# Side-chain replacements in a minibinder against peptide-methionine (R)-S-oxide reductase

The target was peptide-methionine (R)-S-oxide reductase from Guillardia theta.

Target sequence: MQEQKLSREAFRILHDKGTERPFTSELLDEKRRGEYVCAACGSKLFSSQSKFNSGSGWPSFYDKLAAVEITENNVVDRYVNLRREVHCAKCGGHLGHLFEDGFRWKVPTGKRFCINGAALKFEEEEKLSSNK

Starting binder: QSVREQVRERFLRVMGELLPEILASPLVPPLFDLKYGMQDVIKNQKDDERLPEDLEYYIGVIRRRLAAQ

Co-folded model of the target and the binder:
């Protein structure tokens, strides 16, 4: 059986490019300061400082940390496909998509990373600063 | 015709029927996110038996968002 200690939903998203149902992630309501890490490998992917409410039904961020890689589309496909796939650079796990419509929420970067919450774990800032 | 193709065809039909309402909505960007989400599910969901249930969930969310505006 291929089941892992990683949740079935997280595995389906990270490994199989699945998409969680909208409005189901507990991270939609997460407001504490901290970082969002890859549920599979623990790489730091997003900061709470860039998190915003998009109303889309999925966690949204206007900026990324170094371990997020973006799959580039050709120019023509960009017009008809308004998004680019994003994934964890360390483990290759699928995270979600980047949209260039952040201006609608007046975010500093004009970008919206629309991310499956099940691919992330939240690490609160106080937890990050605790002993080693 | 596969379950995946049947779901895709029904999704496109429902989106087409809702399109005038969607385009009139102040919620157009979030509604297109739901369209993209279902397209991803149709493309990537390996368990065909889940596709009809996912489709009805997405249609329900779209209709609920349209009704709430």
């Amino acid at each position: 059986m291929q089941e892992q200690k990683l949740s079935r939903e997280a595995f389906r998203i990270l490994h199989d490019k699945g998409t969680e149902r909208p409005f189901t992630s507990e991270l939609l309501d997460e407001k504490r300061r901290g970082e969002y890490v890859c549920a599979a490998c623990g790489s730091k992917l997003f900061s709470s400082q860039s998190k915003f409410n998009s109303g889309s039904g999925w966690p949204s961020f206007y900026d990324k940390l170094a371990a997020v890689e973006i799959t580039e589309n050709n120019v023509v496909d960009r017009y008809v496909n308004l998004r680019r796939e994003v994934h964890c650079a360390k483990c290759g796990g699928h995270l979600g998509h980047l949209f260039e419509d952040g201006f609608r929420w007046k975010v500093p970067t004009g970008k919206r990373f629309c991310i499956n919450g099940a691919a992330l774990k939240f690490e609160e800032e106080e937890k990050l600063s605790s002993n080693k | 015709q596969s379950v995946r193709e049947q779901v895709r065809e029904r999704f496109l039909r429902v989106m087409g029927e809702l399109l005038p309402e969607i385009l009139a909505s102040p919620l157009v960007p979030p509604l297109f996110d739901l369209k993209y989400g279902m397209q991803d599910v149709i493309k990537n969901q390996k368990d065909d038996e889940r596709l009809p249930e996912d489709l009805e969930y997405y249609i329900g969310v779209i209709r609920r968002r349209l009704a709430a505006q």

Every structure here was computed, and every verdict on binding came from a prediction about the interface rather than a measurement.

## 1. D33→E

The replacement D33→E, in binder helix 2, was predicted to be neutral. The aspartate had packed against target S56 and formed a salt bridge with target R112. Glutamate, one carbon longer, kept both and also reached target W58, F99 and C114. The extra contact brought no evident advantage, and the starting design remained the current lead.

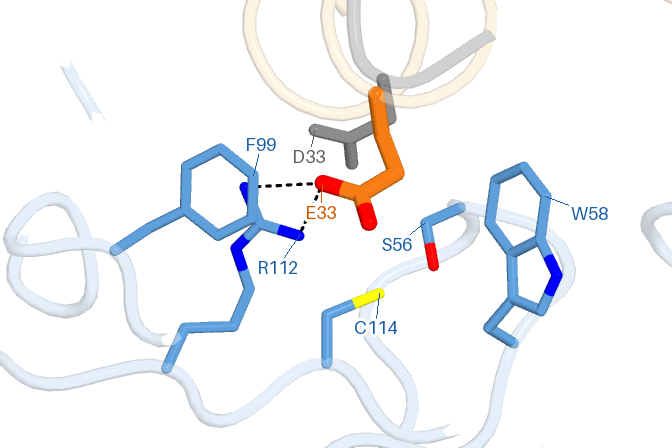
D33→E beside target S56, W58, F99, R112 and C114, with the old side chain gray, the new one orange and target residues blue. These views use one predicted model apiece and draw its polar contacts as dashes; some don't hold up in repeat predictions, and the text doesn't count them.

## 2. K46→H

In a binder loop, K46→H was predicted to be beneficial, and this variant became the current lead. Lysine had made a salt bridge with target D16, which histidine only grazed. Elsewhere, binder D33 gained packing against target W58, and binder R50 paired with target E9. The benefit may have been indirect, since the local contacts did not explain it.

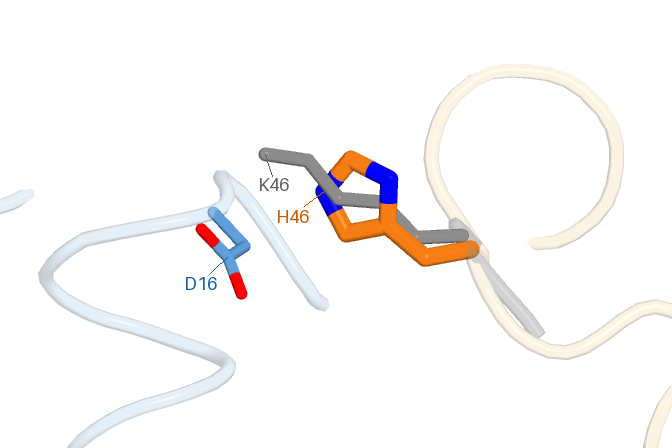
K46→H next to target D16.

## 3. N44→Y

N44→Y, in helix 2, came out neutral in the prediction and was not kept. Tyrosine still lay against target K17 but lacked the asparagine's hydrogen bond to that residue's backbone. The bridge from binder R50 to target E9 also disappeared, suggesting that neither interaction was indispensable.

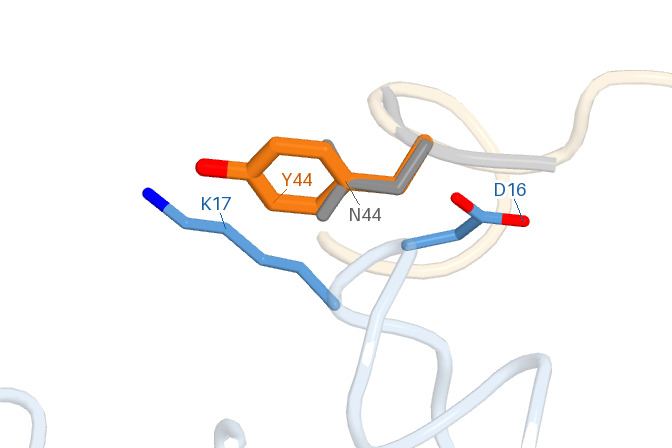
N44→Y with target D16 and K17.

## 4. G37→A

The prediction for G37→A, also in helix 2, was deleterious. Glycine had scarcely brushed target T19 and W58. Alanine's methyl group pressed against that tryptophan, while binder R50 lost its bridge to target E9 and binder R65 its packing on target F23. Even a small side chain here may have nudged the binder out of position.

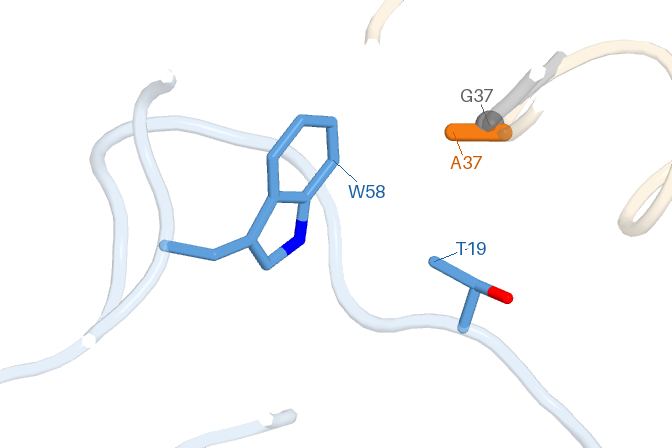
G37→A facing target T19 and W58.

## 5. N44→D and Y58→F

Together, N44→D in helix 2 and Y58→F in helix 3 were predicted to be deleterious. Aspartate stayed against target K17 without the backbone hydrogen bond, and phenylalanine preserved the packing on target P22 and W58. Binder V41 gained contact with target T19, but binder D33 and R65 stopped packing on target W58 and F23, respectively. Variant 3 had tolerated losing the same hydrogen bond, so the new charge or the missing hydroxyl seemed likelier causes, though they could not be separated.

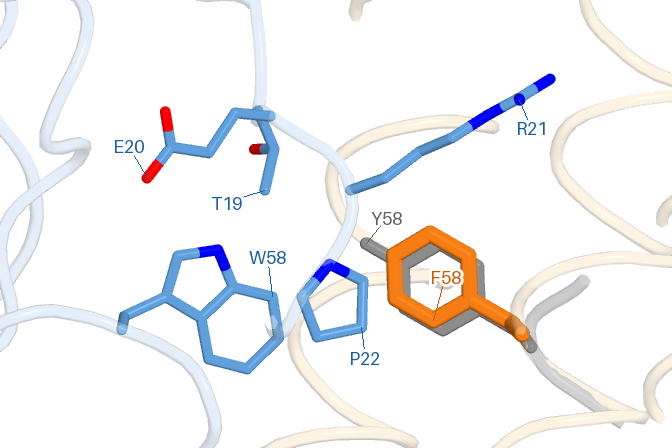
Y58→F among target T19, E20, R21, P22 and W58.

## 6. D40→E and E53→D

Pairing D40→E in helix 2 with E53→D in helix 3 was predicted to be strongly deleterious. Binder E40 kept the salt bridge to target R83 and added packing on it and on target H97. The shortened D53 lost its salt bridge and packing with target R21, leaving a backbone hydrogen bond, and binder D33 came off target W58. Both replacements conserved charge, so reach probably mattered, at one site or both.

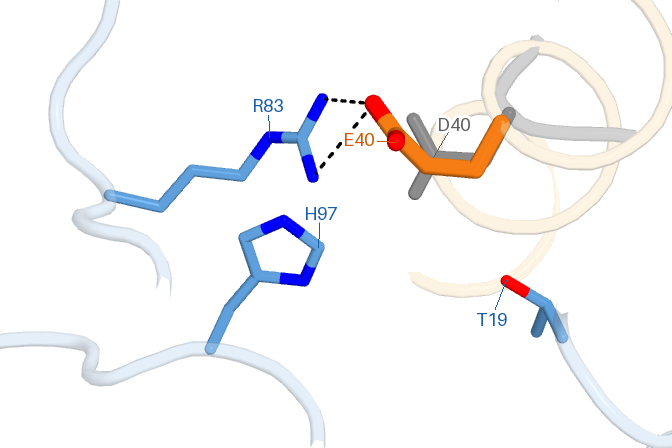
D40→E near target T19, R83 and H97.

## 7. V61→Y

A strongly deleterious prediction followed V61→Y in helix 3. Valine had rested against target F23, but with tyrosine the binder could not be placed reliably. A large ring may not fit where a compact hydrophobic group had sat, although there was no dependable structure to confirm this.

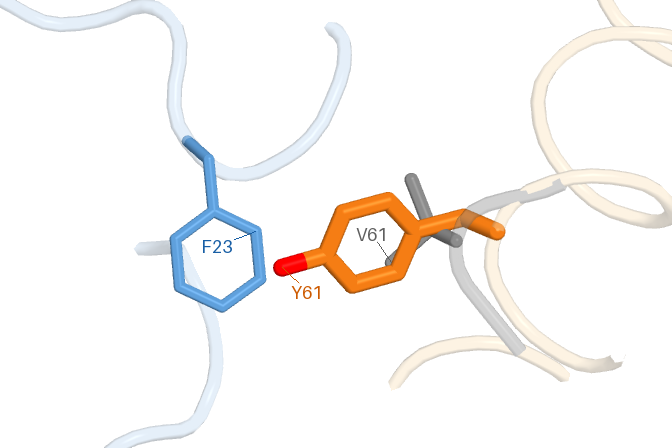
V61→Y beside target F23.

## 8. R50→M

R50→M, in helix 3, was predicted to be strongly deleterious. Arginine had bridged to target E9 while lying near the like charges of target R12 and R21. Methionine might have been expected to ease that repulsion, yet the modelled complex became uncertain. The E9 bridge had been expendable in variant 3, so the contacts left this large penalty unexplained.

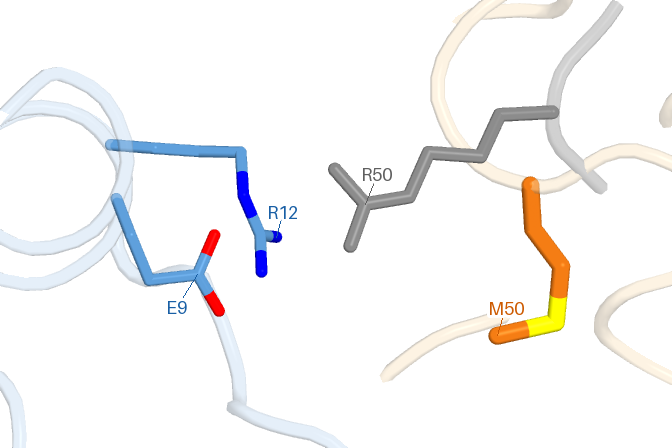
R50→M superimposed on the earlier design's pose, with target E9 and R12.

## 9. P30→T

In helix 2, P30→T was predicted to be beneficial, and it joined H46 in the current lead. Proline had packed against target G55. Threonine covered both G55 and S56 of that target loop, although binder D33 lost its contact with target W58. A small polar side chain may have suited the glycine- and serine-rich loop better, or removing proline may have relaxed the binder's backbone.

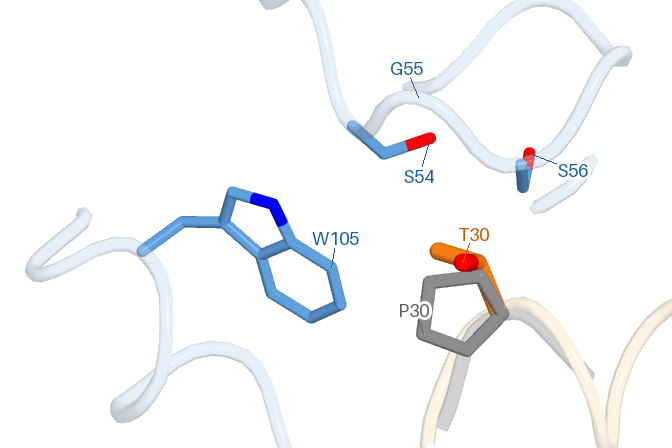
P30→T with target S54, G55, S56 and W105.

## 10. Y36→E and Y57→I

The variant carrying Y36→E in helix 2 and Y57→I in helix 3 was predicted to be strongly deleterious. Binder Y36 had lain against target R83 and F99. Binder Y57 had covered target R21 and P22 and hydrogen-bonded to the proline's backbone. Without the two rings, no trustworthy arrangement emerged. Lost aromatic surface was a plausible cause, but each position's share was unknown.

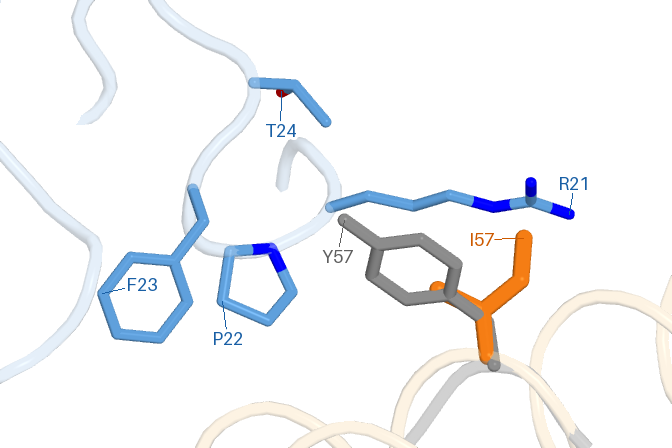
Y57→I overlaid on the earlier design's pose, near target R21, P22, F23 and T24.

## 11. D54→Q

D54→Q, in helix 3, was deleterious in the prediction. The aspartate's salt bridge with target R21 became a hydrogen bond from a neutral amide. Because the partner stayed the same, the result suggested that this arginine was better served by a negative charge than by polarity alone.

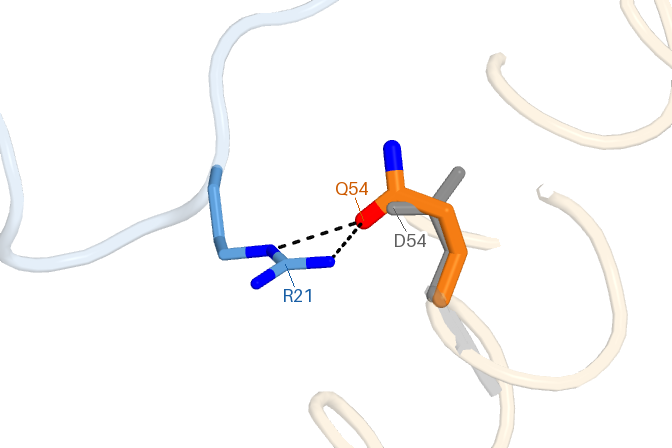
D54→Q facing target R21.

## 12. Y57→L

Made alone, the helix 3 replacement Y57→L was predicted to be deleterious. Leucine maintained the packing on target R21 and P22, but its side chain could not hydrogen-bond to the P22 backbone. Binder R65 also slipped off target F23. Hydrophobic bulk apparently supplied only part of what the tyrosine offered.

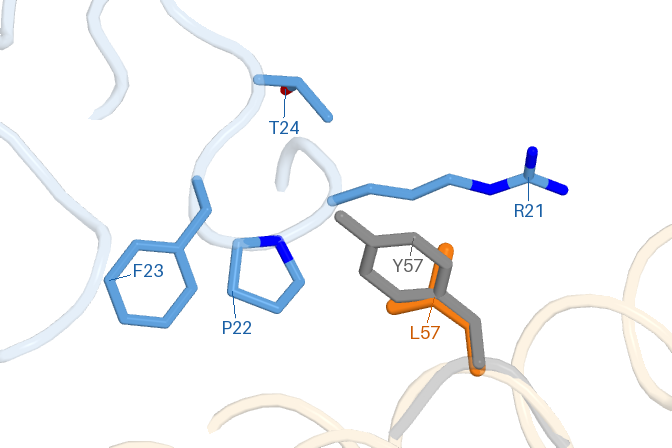
Y57→L alongside target R21, P22, F23 and T24.

## 13. L34→E and Y58→N

The prediction was strongly deleterious for L34→E in helix 2 combined with Y58→N in helix 3. The original side chains had converged from their two helices on target P22 and W58, and the variant had no well-defined docking position. Polar groups are costly to bury against such a nonpolar patch, which offered a likely explanation for the pair without singling out either.

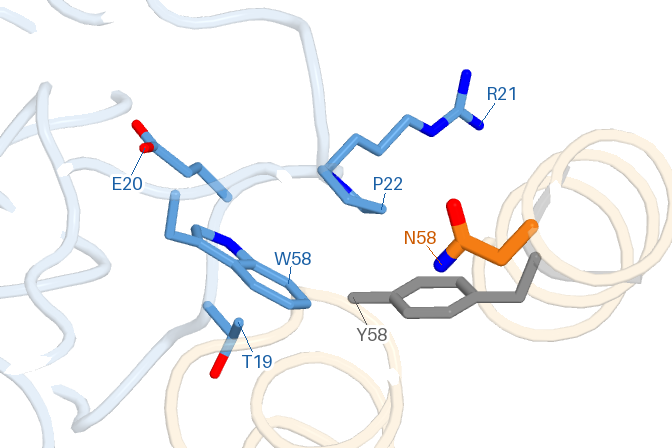
Y58→N placed on the earlier design's pose, with target T19, E20, R21, P22 and W58.

## 14. R65→M

R65→M, late in helix 3, was predicted to be deleterious. Methionine still packed against target F23 but gave up arginine's hydrogen bond to the backbone of target G55. Binder T30 also lost contact with that glycine, while binder H46 settled against target D16. As with binder Y57, the position seemed to favor a side chain that both packed and donated a hydrogen bond.

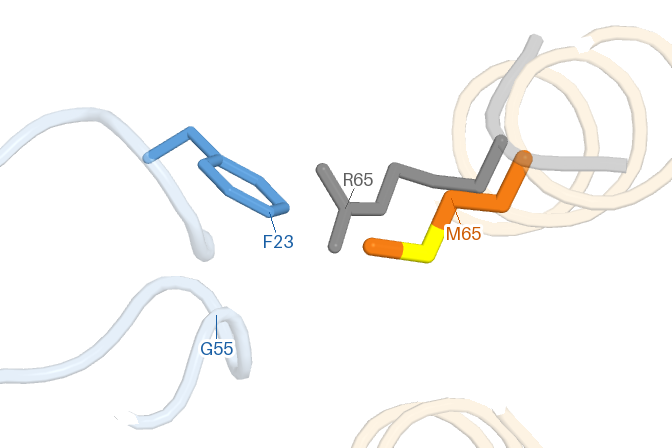
R65→M with target F23 and G55.

## 15. T30→Q and D33→N

Two replacements in helix 2, T30→Q and D33→N, were jointly predicted to be beneficial, and both entered the current lead. Glutamine retained the packing on target G55 and S56 and added a hydrogen bond to the backbone of target S54. Asparagine exchanged the salt bridge with target R112 for a hydrogen bond and packed on target W58 and F99 as well as S56. Binder P29 also gained contact with target W105.

The two amides may have fitted this mixed polar and aromatic surface more closely. Neither was tested alone, so the credit belonged to the pair.

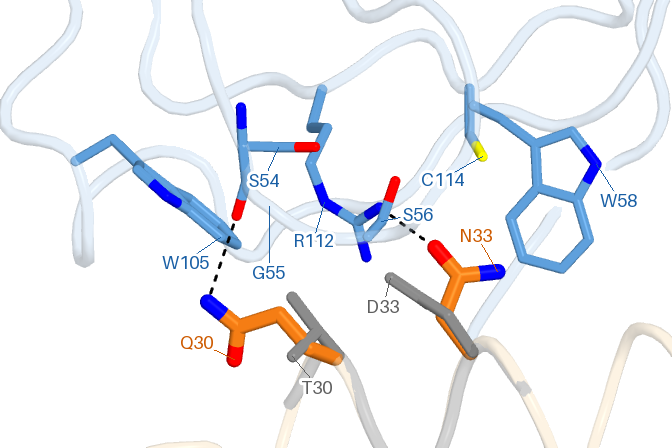
T30→Q and D33→N among target S54, G55, S56, W58, W105, R112 and C114.

## 16. D40→H

For D40→H in helix 2, the predicted effect was strongly deleterious. Aspartate had formed a salt bridge with target R83, whereas the histidine variant could not be positioned with confidence. A bulkier, largely uncharged ring was probably a poor substitute for a short acid facing arginine.

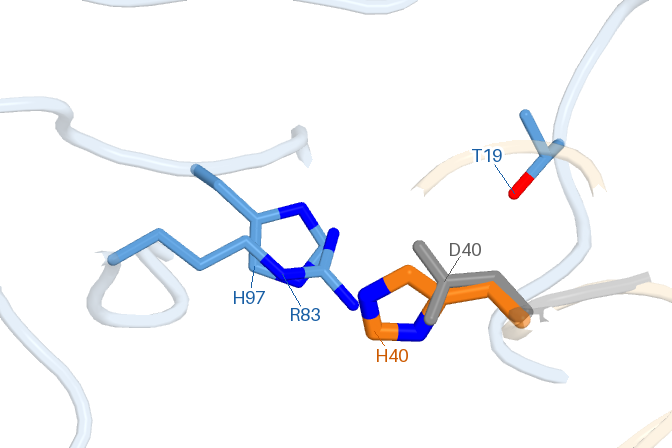
D40→H superimposed on the earlier design's pose, near target T19, R83 and H97.

## 17. Y36→R

Y36→R, in helix 2, was predicted to be strongly deleterious. Tyrosine had packed against target R83 and F99, but arginine met target F23 instead, with the binder docked differently. Losing the ring, bringing a positive charge toward target R83, or both may have disfavored the original arrangement.

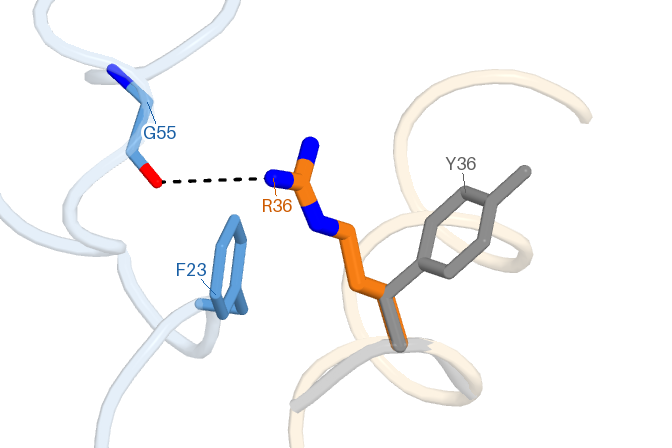
Y36→R with the old binder laid onto the new pose, beside target F23 and G55.

## 18. D40→E and R65→A

Combining D40→E in helix 2 with R65→A in helix 3 gave a strongly deleterious prediction. Glutamate again kept the bridge to target R83 and packed on it and on target H97. Alanine made no consistent contact, forfeiting arginine's hold on target F23 and G55. That loss plausibly contributed, given variant 14. However, D40→E had also appeared in variant 6 and was never tried alone, so it remained suspect.

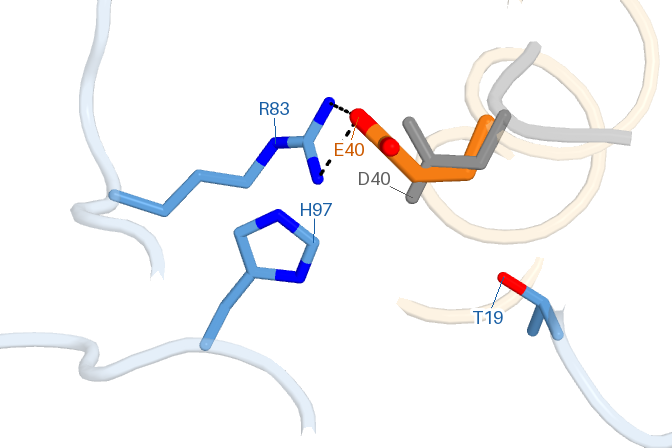
D40→E shown with target T19, R83 and H97.

## The final design

The best design was variant 15, which differed from the start by P30→Q (by way of threonine), D33→N and K46→H. Together these replacements were predicted to be strongly beneficial relative to the starting binder, and the interface was modelled with confidence.

Final binder: QSVREQVRERFLRVMGELLPEILASPLVPQLFNLKYGMQDVIKNQHDDERLPEDLEYYIGVIRRRLAAQ

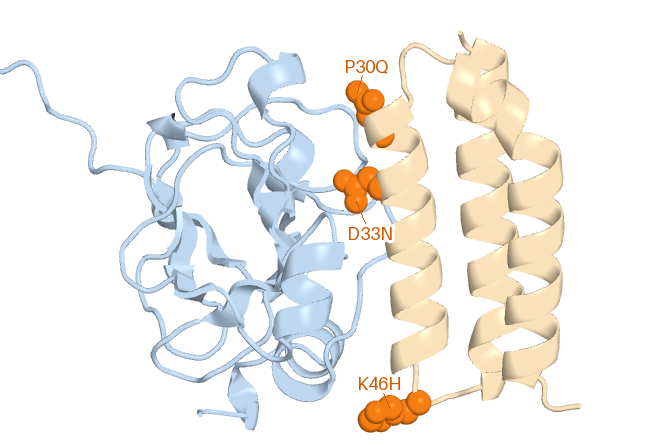
The whole final complex, with the target pale blue, the binder pale orange and side chains that differ from the start as orange spheres.

## What this target wants from a binder

The predictions favored nonpolar packing from both binder helices: L34 and Y58 against target P22 and W58, Y36 against target R83 and F99, and a compact V61 against target F23. Around these, they favored binder acids facing target arginines, with D40 at target R83 and E53 and D54 at target R21.

The preferred design also offered side chains that packed on target loops while hydrogen-bonding to their backbone: binder Y57 to target P22, R65 to target G55 and Q30 to target S54. Binder Q30 was favored in combination with N33. Histidine at binder position 46 and arginine at 50 were preferred for reasons the contacts did not settle, while position 44 tolerated tyrosine.

The predictions argued against adding bulk at binder positions 37 and 61, placing a charge at 36, making 34 and 58 polar together, removing the acid at 40 or 54, or stripping the hydrogen-bonding group from 57 or 65. They also disfavored changing the lengths of the acids at 40 and 53 together, even with the charges preserved.